# Antibody edits against an excisionase-family DNA-binding domain

The target is an excisionase-family DNA binding domain protein from Ktedonobacterales, whose residues appear without a prefix: MEDENFLTIEEACARLKISRRTLERYTTNGRIRRYRRGVRVYYKSSDVDKLEQELEEYKPEDLQEDK

Starting antibody Fv (heavy chain H: and light chain L:, each numbered sequentially): VH: QVHLQQSGAELLRPGTSVKMSCKASGYTNTGYDMGWTKQRPGHGLEWIGDIEPFFGETNYNEKFKGKATLTADKSSSTAYMQFSSLTSEDSAIYYCARDGYDEEDDVDVQYWGQGTSVTVSS VL: DIILTQDELSNPVTSGESVSISCRSSKSSLDLEYFKDLNWFLQRPGQSPQLLIYLVSNRASGVSDRFSGSGSGTDFTLEISRVKAEDVGVYYCQQDYGDHLTFGGGTKLEIK

A model of the two together, with the target as the first chain:
Amino acid sequence: MEDENFLTIEEACARLKISRRTLERYTTNGRIRRYRRGVRVYYKSSDVDKLEQELEEYKPEDLQEDK
Amino acid sequence: QVHLQQSGAELLRPGTSVKMSCKASGYTNTGYDMGWTKQRPGHGLEWIGDIEPFFGETNYNEKFKGKATLTADKSSSTAYMQFSSLTSEDSAIYYCARDGYDEEDDVDVQYWGQGTSVTVSS
Amino acid sequence: DIILTQDELSNPVTSGESVSISCRSSKSSLDLEYFKDLNWFLQRPGQSPQLLIYLVSNRASGVSDRFSGSGSGTDFTLEISRVKAEDVGVYYCQQDYGDHLTFGGGTKLEIK
């Protein structure tokens, strides 16, 4: 494994703060791409960052009041 | 402290429909799946389907396609399941469950509602 | 269709002993086209199910180290050491295919 741009399943879950089952769902549904090296699977760090940002874009209604 | 509160017991006639709810409180983020499971008396657990409320994506057990409809309201943190064309075989307890992540221990966790009892009588 | 088969325990278990609960899948977990996850749940009498083990061998949050999971391919095992009265209930395995899930039929644990 090149360590620069790839995360294990465990590292991706910790970064995104989601369960393994939720990460598998996002993978299966095409929200994030899975990469394989032999029998091990990995996630690209930049893809995890994009997904994290997308999940964080939800704003509570009280954060939208700026008048 | 994440808590899932399900709607109350239902007594219904065959051929009608029911919509039950599962309200989550104490969540710190919004990206987690809500799953639904059926348990008839004397039977095991049977997966109905799940819904991911942020992207609105659903998966259904093939057996329940056209029978169950899963929806979610992000603003109230509530998931819903509607069953149509009820028969006595639909008499069961229905559980909702949500995945979570324990940041302190770096492990998965799962939260379950208390169950909604549905009785279909002729 | 994938079938998860769980054997019955033949007799109630003596408190303090160890027990093994088996789960056999009709389709191998080594099929890499889908990410396969094998989970274990406990349902105590009158309670909702509780996740014990995910990804074959990982204990969920708050689960005692008396519980351990193992296996690969089609054969999986949940081991419970030093069985206690609080362990009474029905144990279910579950295989996750990403787009659907299947439960085993359950294995009842009783203490004599």
């Amino acid at each position: 494994m090149e360590d620069e741009n790839f995360l294990t399943i465990e590292e991706a879950c910790a970064r995104l703060k989601i369960s393994r089952r939720t990460l598998e769902r996002y993978t299966t549904n095409g929200r994030i791409r899975r990469y394989r090296r032999g029998v091990r699977v990995y996630y690209k760090s930049s893809d995890v960052d994009k997904l994290e940002q997308e999940l964080e874009e939800y704003k509570p209604e009280d954060l939208q009041e700026d008048k | 402290q994440v808590h899932l509160q399900q709607s109350g017991a239902e007594l219904l006639r065959p051929g009608t429909s029911v919509k039950m709810s599962c309200k989550a409180s104490g969540y710190t983020n919004t990206g987690y799946d809500m799953g639904w499971t059926k348990q008839r008396p004397g039977h095991g657990l049977e997966w109905i389907g799940d819904i991911e409320p942020f992207f609105g994506e659903t998966n259904y057990n093939e057996k329940f396609k056209g029978k169950a409809t899963l929806t979610a309201d992000k603003s109230s943190s509530t998931a819903y399941m509607q069953f149509s064309s009820l028969t006595s075989e639909d008499s069961a307890i229905y559980y909702c469950a949500r995945d979570g992540y324990d940041e302190e221990d770096d492990v998965d966790v799962q939260y379950w509602g208390q169950g909604t009892s549905v009785t279909v009588s002729s | 269709d994938i079938i998860l088969t769980q054997d019955e325990l033949s007799n109630p278990v003596t408190s303090g002993e160890s027990v093994s609960i088996s789960c056999r899948s009709s389709k191998s977990s080594l099929d890499l086209e889908y990410f396969k996850d094998l989970n274990w749940f406990l349902q105590r009498p009158g309670q909702s199910p509780q996740l014990l083990i995910y990804l074959v061998s990982n204990r969920a949050s708050g689960v005692s180290d008396r519980f351990s999971g193992s296996g690969s391919g089609t054969d999986f095992t949940l081991e419970i050491s030093r069985v206690k009265a609080e362990d009474v209930g029905v144990y279910y395995c579950q295989q996750d295919y990403g787009d659907h899930l299947t439960f085993g039929g359950g294995t009842k644990l009783e203490i004599k």

All structures here are computed, so every effect on binding is a prediction, not a measurement.

## The heavy-chain loops

What happens when CDR-H2 receives H:p.Phe55Leu and H:p.Glu57Ser? The mutant ranks worse, and the starting design remains the parent sequence. H:Phe55 lies against the target's Tyr26, Arg31, Leu51 and Glu54, while H:Glu57 hydrogen-bonds to Arg25 and Asn29 and forms a salt bridge with Arg31. The mutant cannot be placed reliably, so its contacts are unknown. Losing the ring, the charge or both may be responsible.

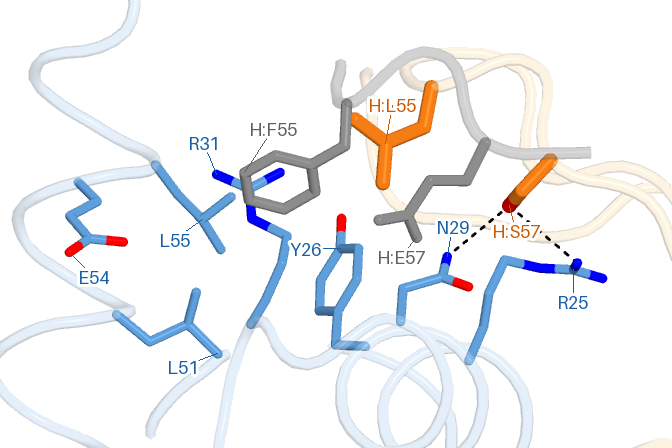
H:p.Phe55Leu and H:p.Glu57Ser near the target's Tyr26, Asn29 and Arg31, with old side chains gray, new ones orange and target residues blue. The close-ups each come from a single predicted structure, whose polar contacts are dashed; the text follows the consensus of the predictions, so the two can differ.

How does H:p.Gly31Val in CDR-H1 fare together with H:p.Tyr101Arg in CDR-H3? It comes out far ahead in the prediction and becomes the parent sequence. H:Val31 trades glycine's backbone hydrogen bond to Tyr26 for packing against Ile18. Like the tyrosine, H:Arg101 touches Lys17 and Ile18, but it exchanges Ala14 for Cys13 and adds a salt bridge to Glu10. Arginine's long stem and charged tip plausibly suit this partly nonpolar patch beside an acid, though the edits' shares cannot be separated. H:Asp33 also gains a hydrogen bond to Thr22.

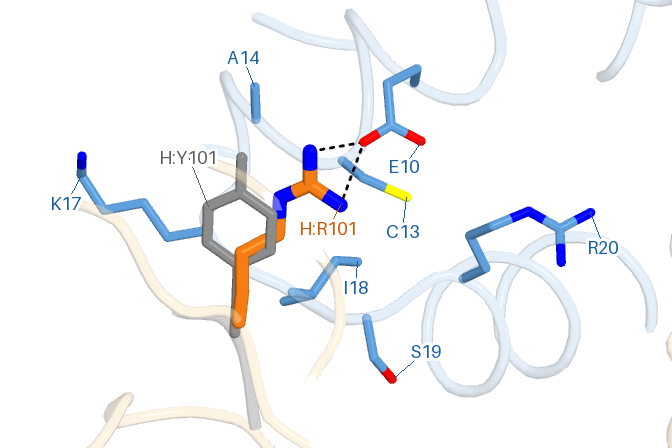
H:p.Tyr101Arg with the target's Glu10, Cys13, Ala14, Lys17 and Ile18.

What does H:p.Gly100Glu do in CDR-H3? It is predicted to improve binding and is carried forward. Glycine and glutamate both merely graze Ser19, so local contacts do not explain the gain. A new hydrogen bond from H:Asn59 to Arg25 suggests a possible indirect effect.

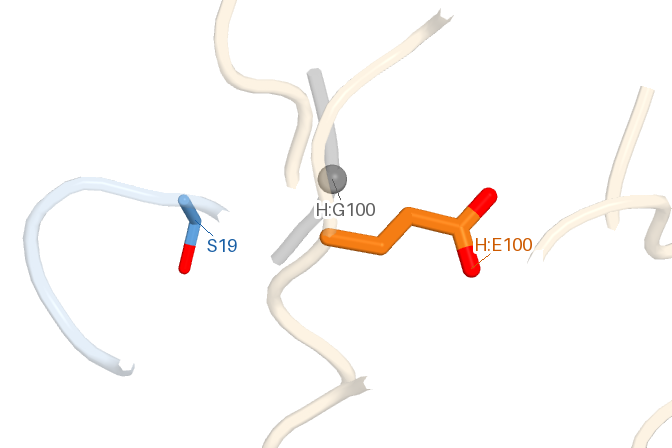
H:p.Gly100Glu beside the target's Ser19.

## The light-chain edge and the heavy-chain center

Where do L:p.Leu32Gly in CDR-L1 and L:p.Gly98Ser in CDR-L3 leave the design? They put it behind in the prediction, and neither is kept. L:Leu32 rests on Arg36, which glycine only brushes. L:Ser98 turns a glancing contact with Thr28 into a backbone hydrogen bond, while H:Asn29 loses its bond to the Lys17 backbone. The lost contacts may outweigh the new one.

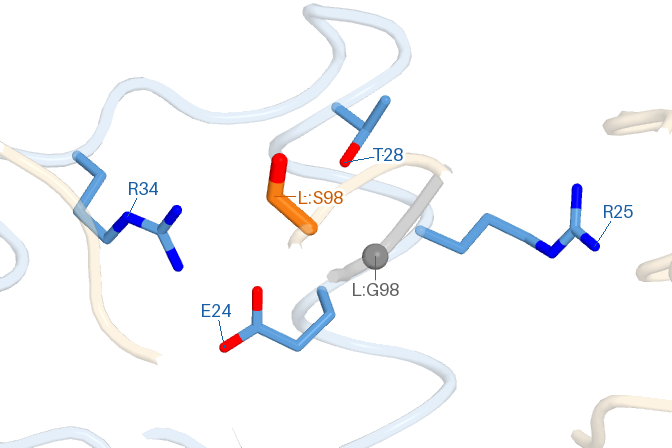
L:p.Gly98Ser near the target's Glu24, Arg25 and Thr28.

What follows from H:p.Asp33Phe in CDR-H1 with H:p.Phe54Asp in CDR-H2? The result is a large predicted loss, so the parent sequence stands. H:Phe33 packs against Thr22, Arg25 and Tyr26 but lacks aspartate's hydrogen bond to Thr22 and salt bridge to Arg25. H:Asp54 leaves the ring's place on Glu54 and Leu55 for Tyr58, and the binder shifts. Bulk at a polar site and an acid on a partly nonpolar, acidic surface are both plausible causes.

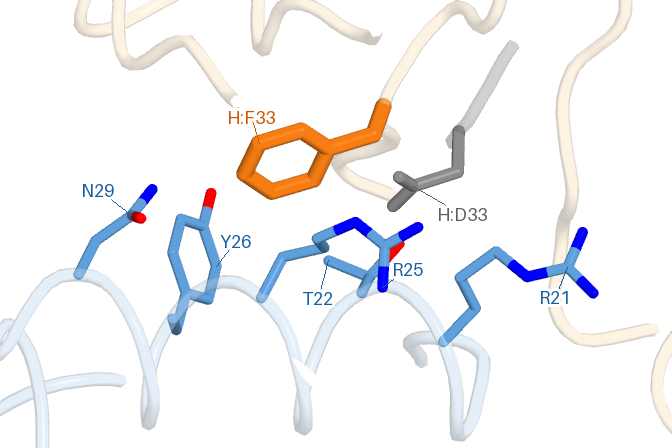
H:p.Asp33Phe among the target's Arg21, Thr22, Arg25 and Tyr26.

How do H:p.Arg101Pro and L:p.Leu32Tyr compare with the parent sequence? They rank far worse and are dropped. Proline makes no lasting contact, giving up arginine's salt bridge to Glu10 and packing on Cys13, Lys17 and Ile18. L:Tyr32 leaves Arg36 and just skims Val39. The binder moves, and H:Asp99 loses its packing on Arg21. Proline probably removes an anchor and may reshape CDR-H3, although the tyrosine could contribute.

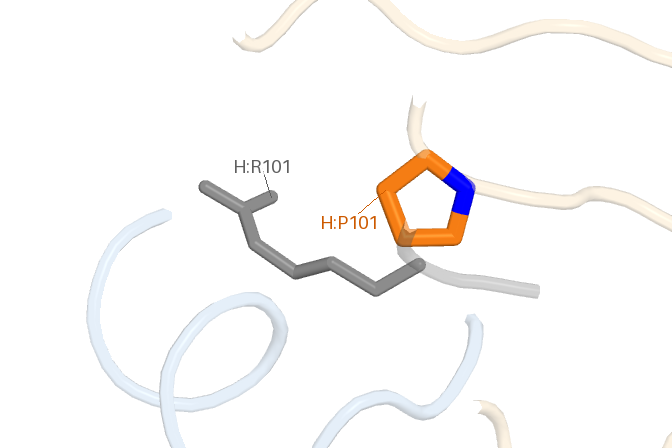
H:p.Arg101Pro, with the old binder overlaid on the new pose and no target residue near enough to draw.

What is the effect of H:p.Asn29Met in CDR-H1 plus L:p.Asp99Glu in CDR-L3? The pair is predicted to impair binding greatly and is discarded. Methionine cannot replace asparagine's hydrogen bond to the Lys17 backbone. Either acid at L:99 rests on Thr28, and L:Glu33 gains a salt bridge to Arg36. The lost hydrogen bond may matter, but these modest changes hardly explain so large a drop.

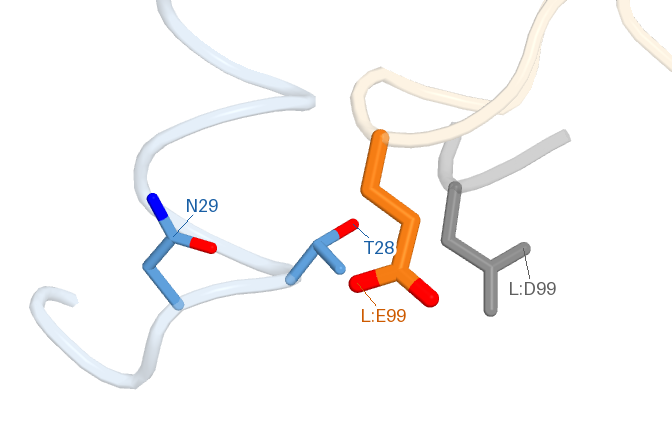
L:p.Asp99Glu beside the target's Thr28 and Asn29.

What comes of H:p.Asp33Thr combined with H:p.Asp108Asn in CDR-H3? This mutant ranks better and becomes the parent sequence. H:Thr33 keeps the hydrogen bond to Thr22 and packs against Arg21, giving up the salt bridge to Arg25. H:Asn108, like aspartate, touches Ser19 and bonds to the Arg20 backbone. Neither position therefore seems to need a charge. H:Asp50 and H:Asn59 now pack against Arg25, perhaps offsetting losses that include H:Asn29's bond to Lys17 and H:Asp50's salt bridge to Arg21.

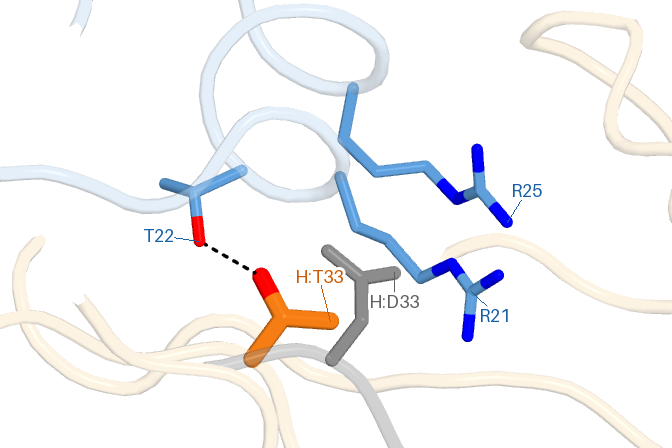
H:p.Asp33Thr with the target's Arg21, Thr22 and Arg25.

## CDR-L1 and CDR-H2

How does CDR-L1 respond to L:p.Glu33Asp and L:p.Tyr34Phe? The prediction is about level, and the parent sequence stays. L:Asp33 loses glutamate's backbone pairing with Val39, and L:Phe34 keeps tyrosine's contact with Arg34 but not Val41. L:Asp37 and L:Asp96 also come near the like-charged Glu24. These changes cost little overall, suggesting a tolerant edge of the interface.

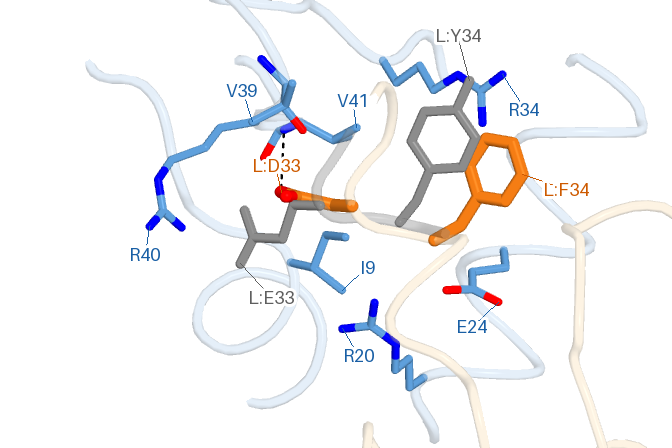
L:p.Tyr34Phe and L:p.Glu33Asp near the target's Arg34, Val39 and Val41.

What happens with H:p.Phe55Asp and H:p.Asn59Asp in CDR-H2? The mutant falls far behind in the prediction and is set aside. H:Asp55 forms a salt bridge with Arg31 but abandons the ring's packing across Tyr26, Leu51, Glu54 and Leu55. H:Asp59 pairs with Arg25, losing asparagine's hydrogen bond to Asn29, and the pose changes. New salt bridges apparently cannot replace the broad aromatic contact. Both mutants lacking H:Phe55 rank worse, though each carries another edit.

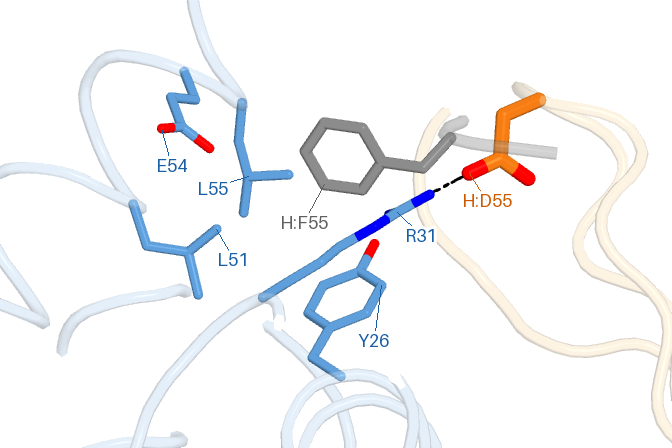
H:p.Phe55Asp with the target's Tyr26, Arg31, Leu51, Glu54 and Leu55.

What does L:p.Lys36Asn do in CDR-L1? It ranks about the same and is not adopted. Neither side chain touches the target consistently, which probably explains the tie. Elsewhere, L:Glu33 gains backbone hydrogen bonds to Arg34 and Arg36, while H:Asn59 loses contact with Arg25 and Asn29.

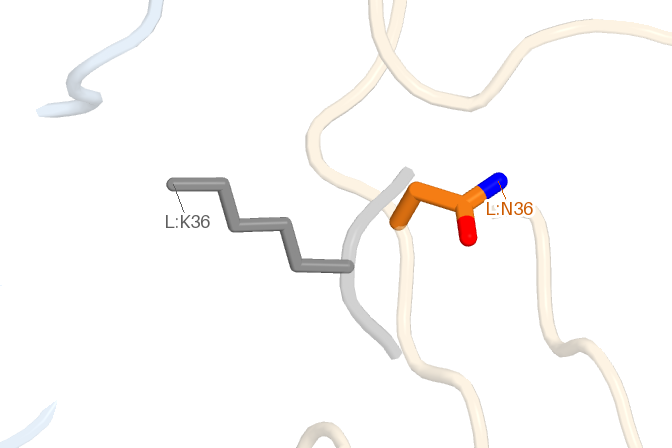
L:p.Lys36Asn, with the old binder superposed on the new pose and no target residue within drawing range.

How does L:p.Glu33Asp fare alongside L:p.Tyr97Phe in CDR-L3? Predicted binding is essentially unchanged, as is the parent sequence. L:Asp33 exchanges the Val39 pairing for a backbone hydrogen bond to Arg20 and a salt bridge to Arg40. L:Phe97 loses only a faint contact with Glu24. The same aspartate has no stable partner in the earlier mutant, so its new bonds may be loosely held.

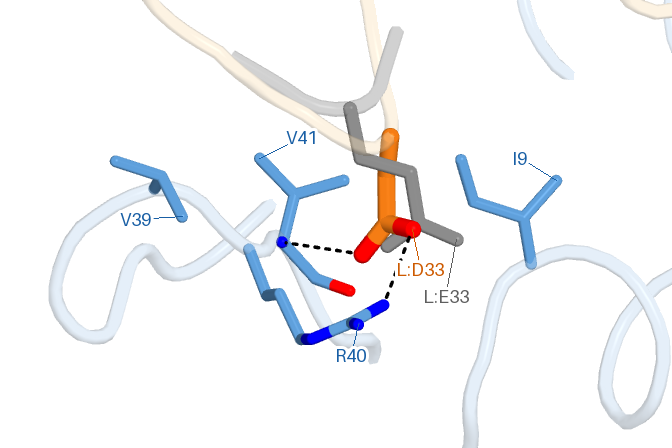
L:p.Glu33Asp near the target's Ile9, Val39, Arg40 and Val41.

## CDR-H3 and neighboring loops

What follows when CDR-H3 takes H:p.Asp99Glu and H:p.Gln110Thr? There is no clear predicted gain or loss, and neither edit is retained. Glutamate preserves aspartate's packing and salt bridge with Arg21, suggesting that either acid fits. H:Thr110 gives up only glutamine's marginal contact with the same arginine.

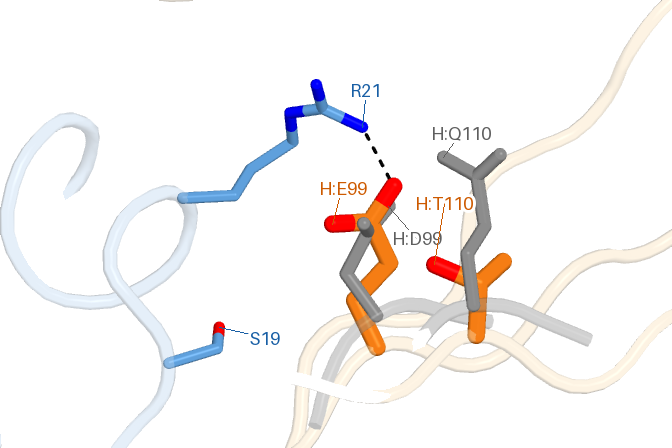
H:p.Asp99Glu and H:p.Gln110Thr near the target's Ser19 and Arg21.

How do H:p.Tyr27Phe in CDR-H1 and H:p.Asp50Leu in CDR-H2 rank? They rank far worse, leaving the parent sequence in place. Neither ring at H:27 engages the target. H:Leu50 still lies against Arg25 but cannot form aspartate's salt bridge, and H:Asn108 loses Ser19 and Arg20. Leaving Arg25 without this acid is the likelier cause, though the edit is not tested alone.

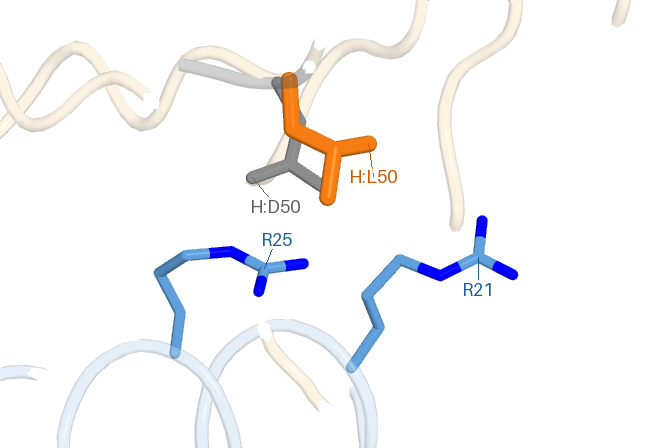
H:p.Asp50Leu beside the target's Arg21 and Arg25.

What results from H:p.Asn108His with L:p.Leu32Asp? The mutant comes out about even in the prediction and is not carried forward. H:His108 loses asparagine's hydrogen bond to the Arg20 backbone and scarcely reaches Ser19. L:Asp32 replaces leucine's packing on Arg36 with a salt bridge, and L:Glu33 gains contacts with Ile9, Arg20 and Arg40. Light-chain gains may balance the heavy-chain loss, or both may be small.

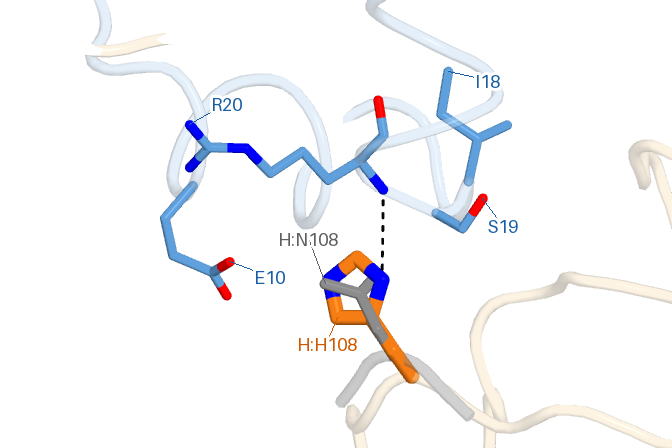
H:p.Asn108His near the target's Ile18, Ser19 and Arg20.

## The whole interface

The best design ranks far better than the start and has a confidently predicted interface. It carries H:p.Gly31Val, H:p.Asp33Thr, H:p.Gly100Glu, H:p.Tyr101Arg and H:p.Asp108Asn.

Its sequence is: VH: QVHLQQSGAELLRPGTSVKMSCKASGYTNTVYTMGWTKQRPGHGLEWIGDIEPFFGETNYNEKFKGKATLTADKSSSTAYMQFSSLTSEDSAIYYCARDERDEEDDVNVQYWGQGTSVTVSS VL: DIILTQDELSNPVTSGESVSISCRSSKSSLDLEYFKDLNWFLQRPGQSPQLLIYLVSNRASGVSDRFSGSGSGTDFTLEISRVKAEDVGVYYCQQDYGDHLTFGGGTKLEIK

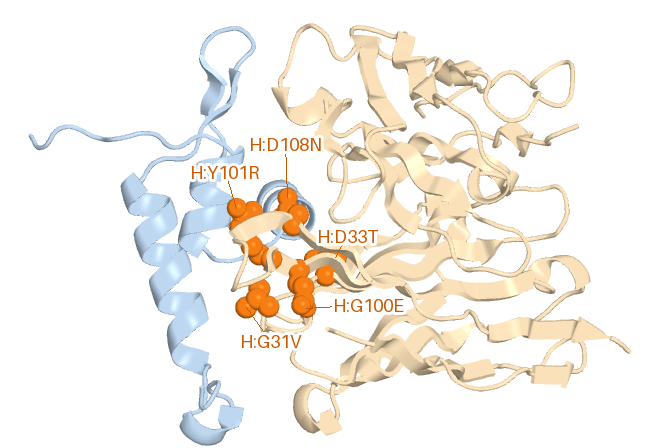
The final complex, with the target pale blue, the binder pale orange and side chains that differ from the start as orange spheres.

The predictions favor acids facing the target's arginines: H:Asp50 at Arg25, either acid at H:99 for Arg21, and H:Glu57 at Arg31, supported by L:Asp96 and L:Asp37. They favor aromatic rings at H:54 and H:55 over the surface around Tyr26, Leu51 and Leu55. They also favor H:Val31 against Ile18 and the long, positive H:Arg101 reaching Glu10. Small, neutral hydrogen-bonding side chains suit H:33 and H:108, and glutamate is preferred to glycine at H:100 for unclear reasons.

Most of this evidence comes from paired edits. With that caution, the predictions argue against swapping the CDR-H2 rings for acids, removing the charge at H:50, or placing a bulky ring at H:33 or proline at H:101. The light-chain edge tolerates several changes without a predicted gain, but mutants with glycine or tyrosine at L:32 fall behind, as does the one pairing H:Met29 with L:Glu99.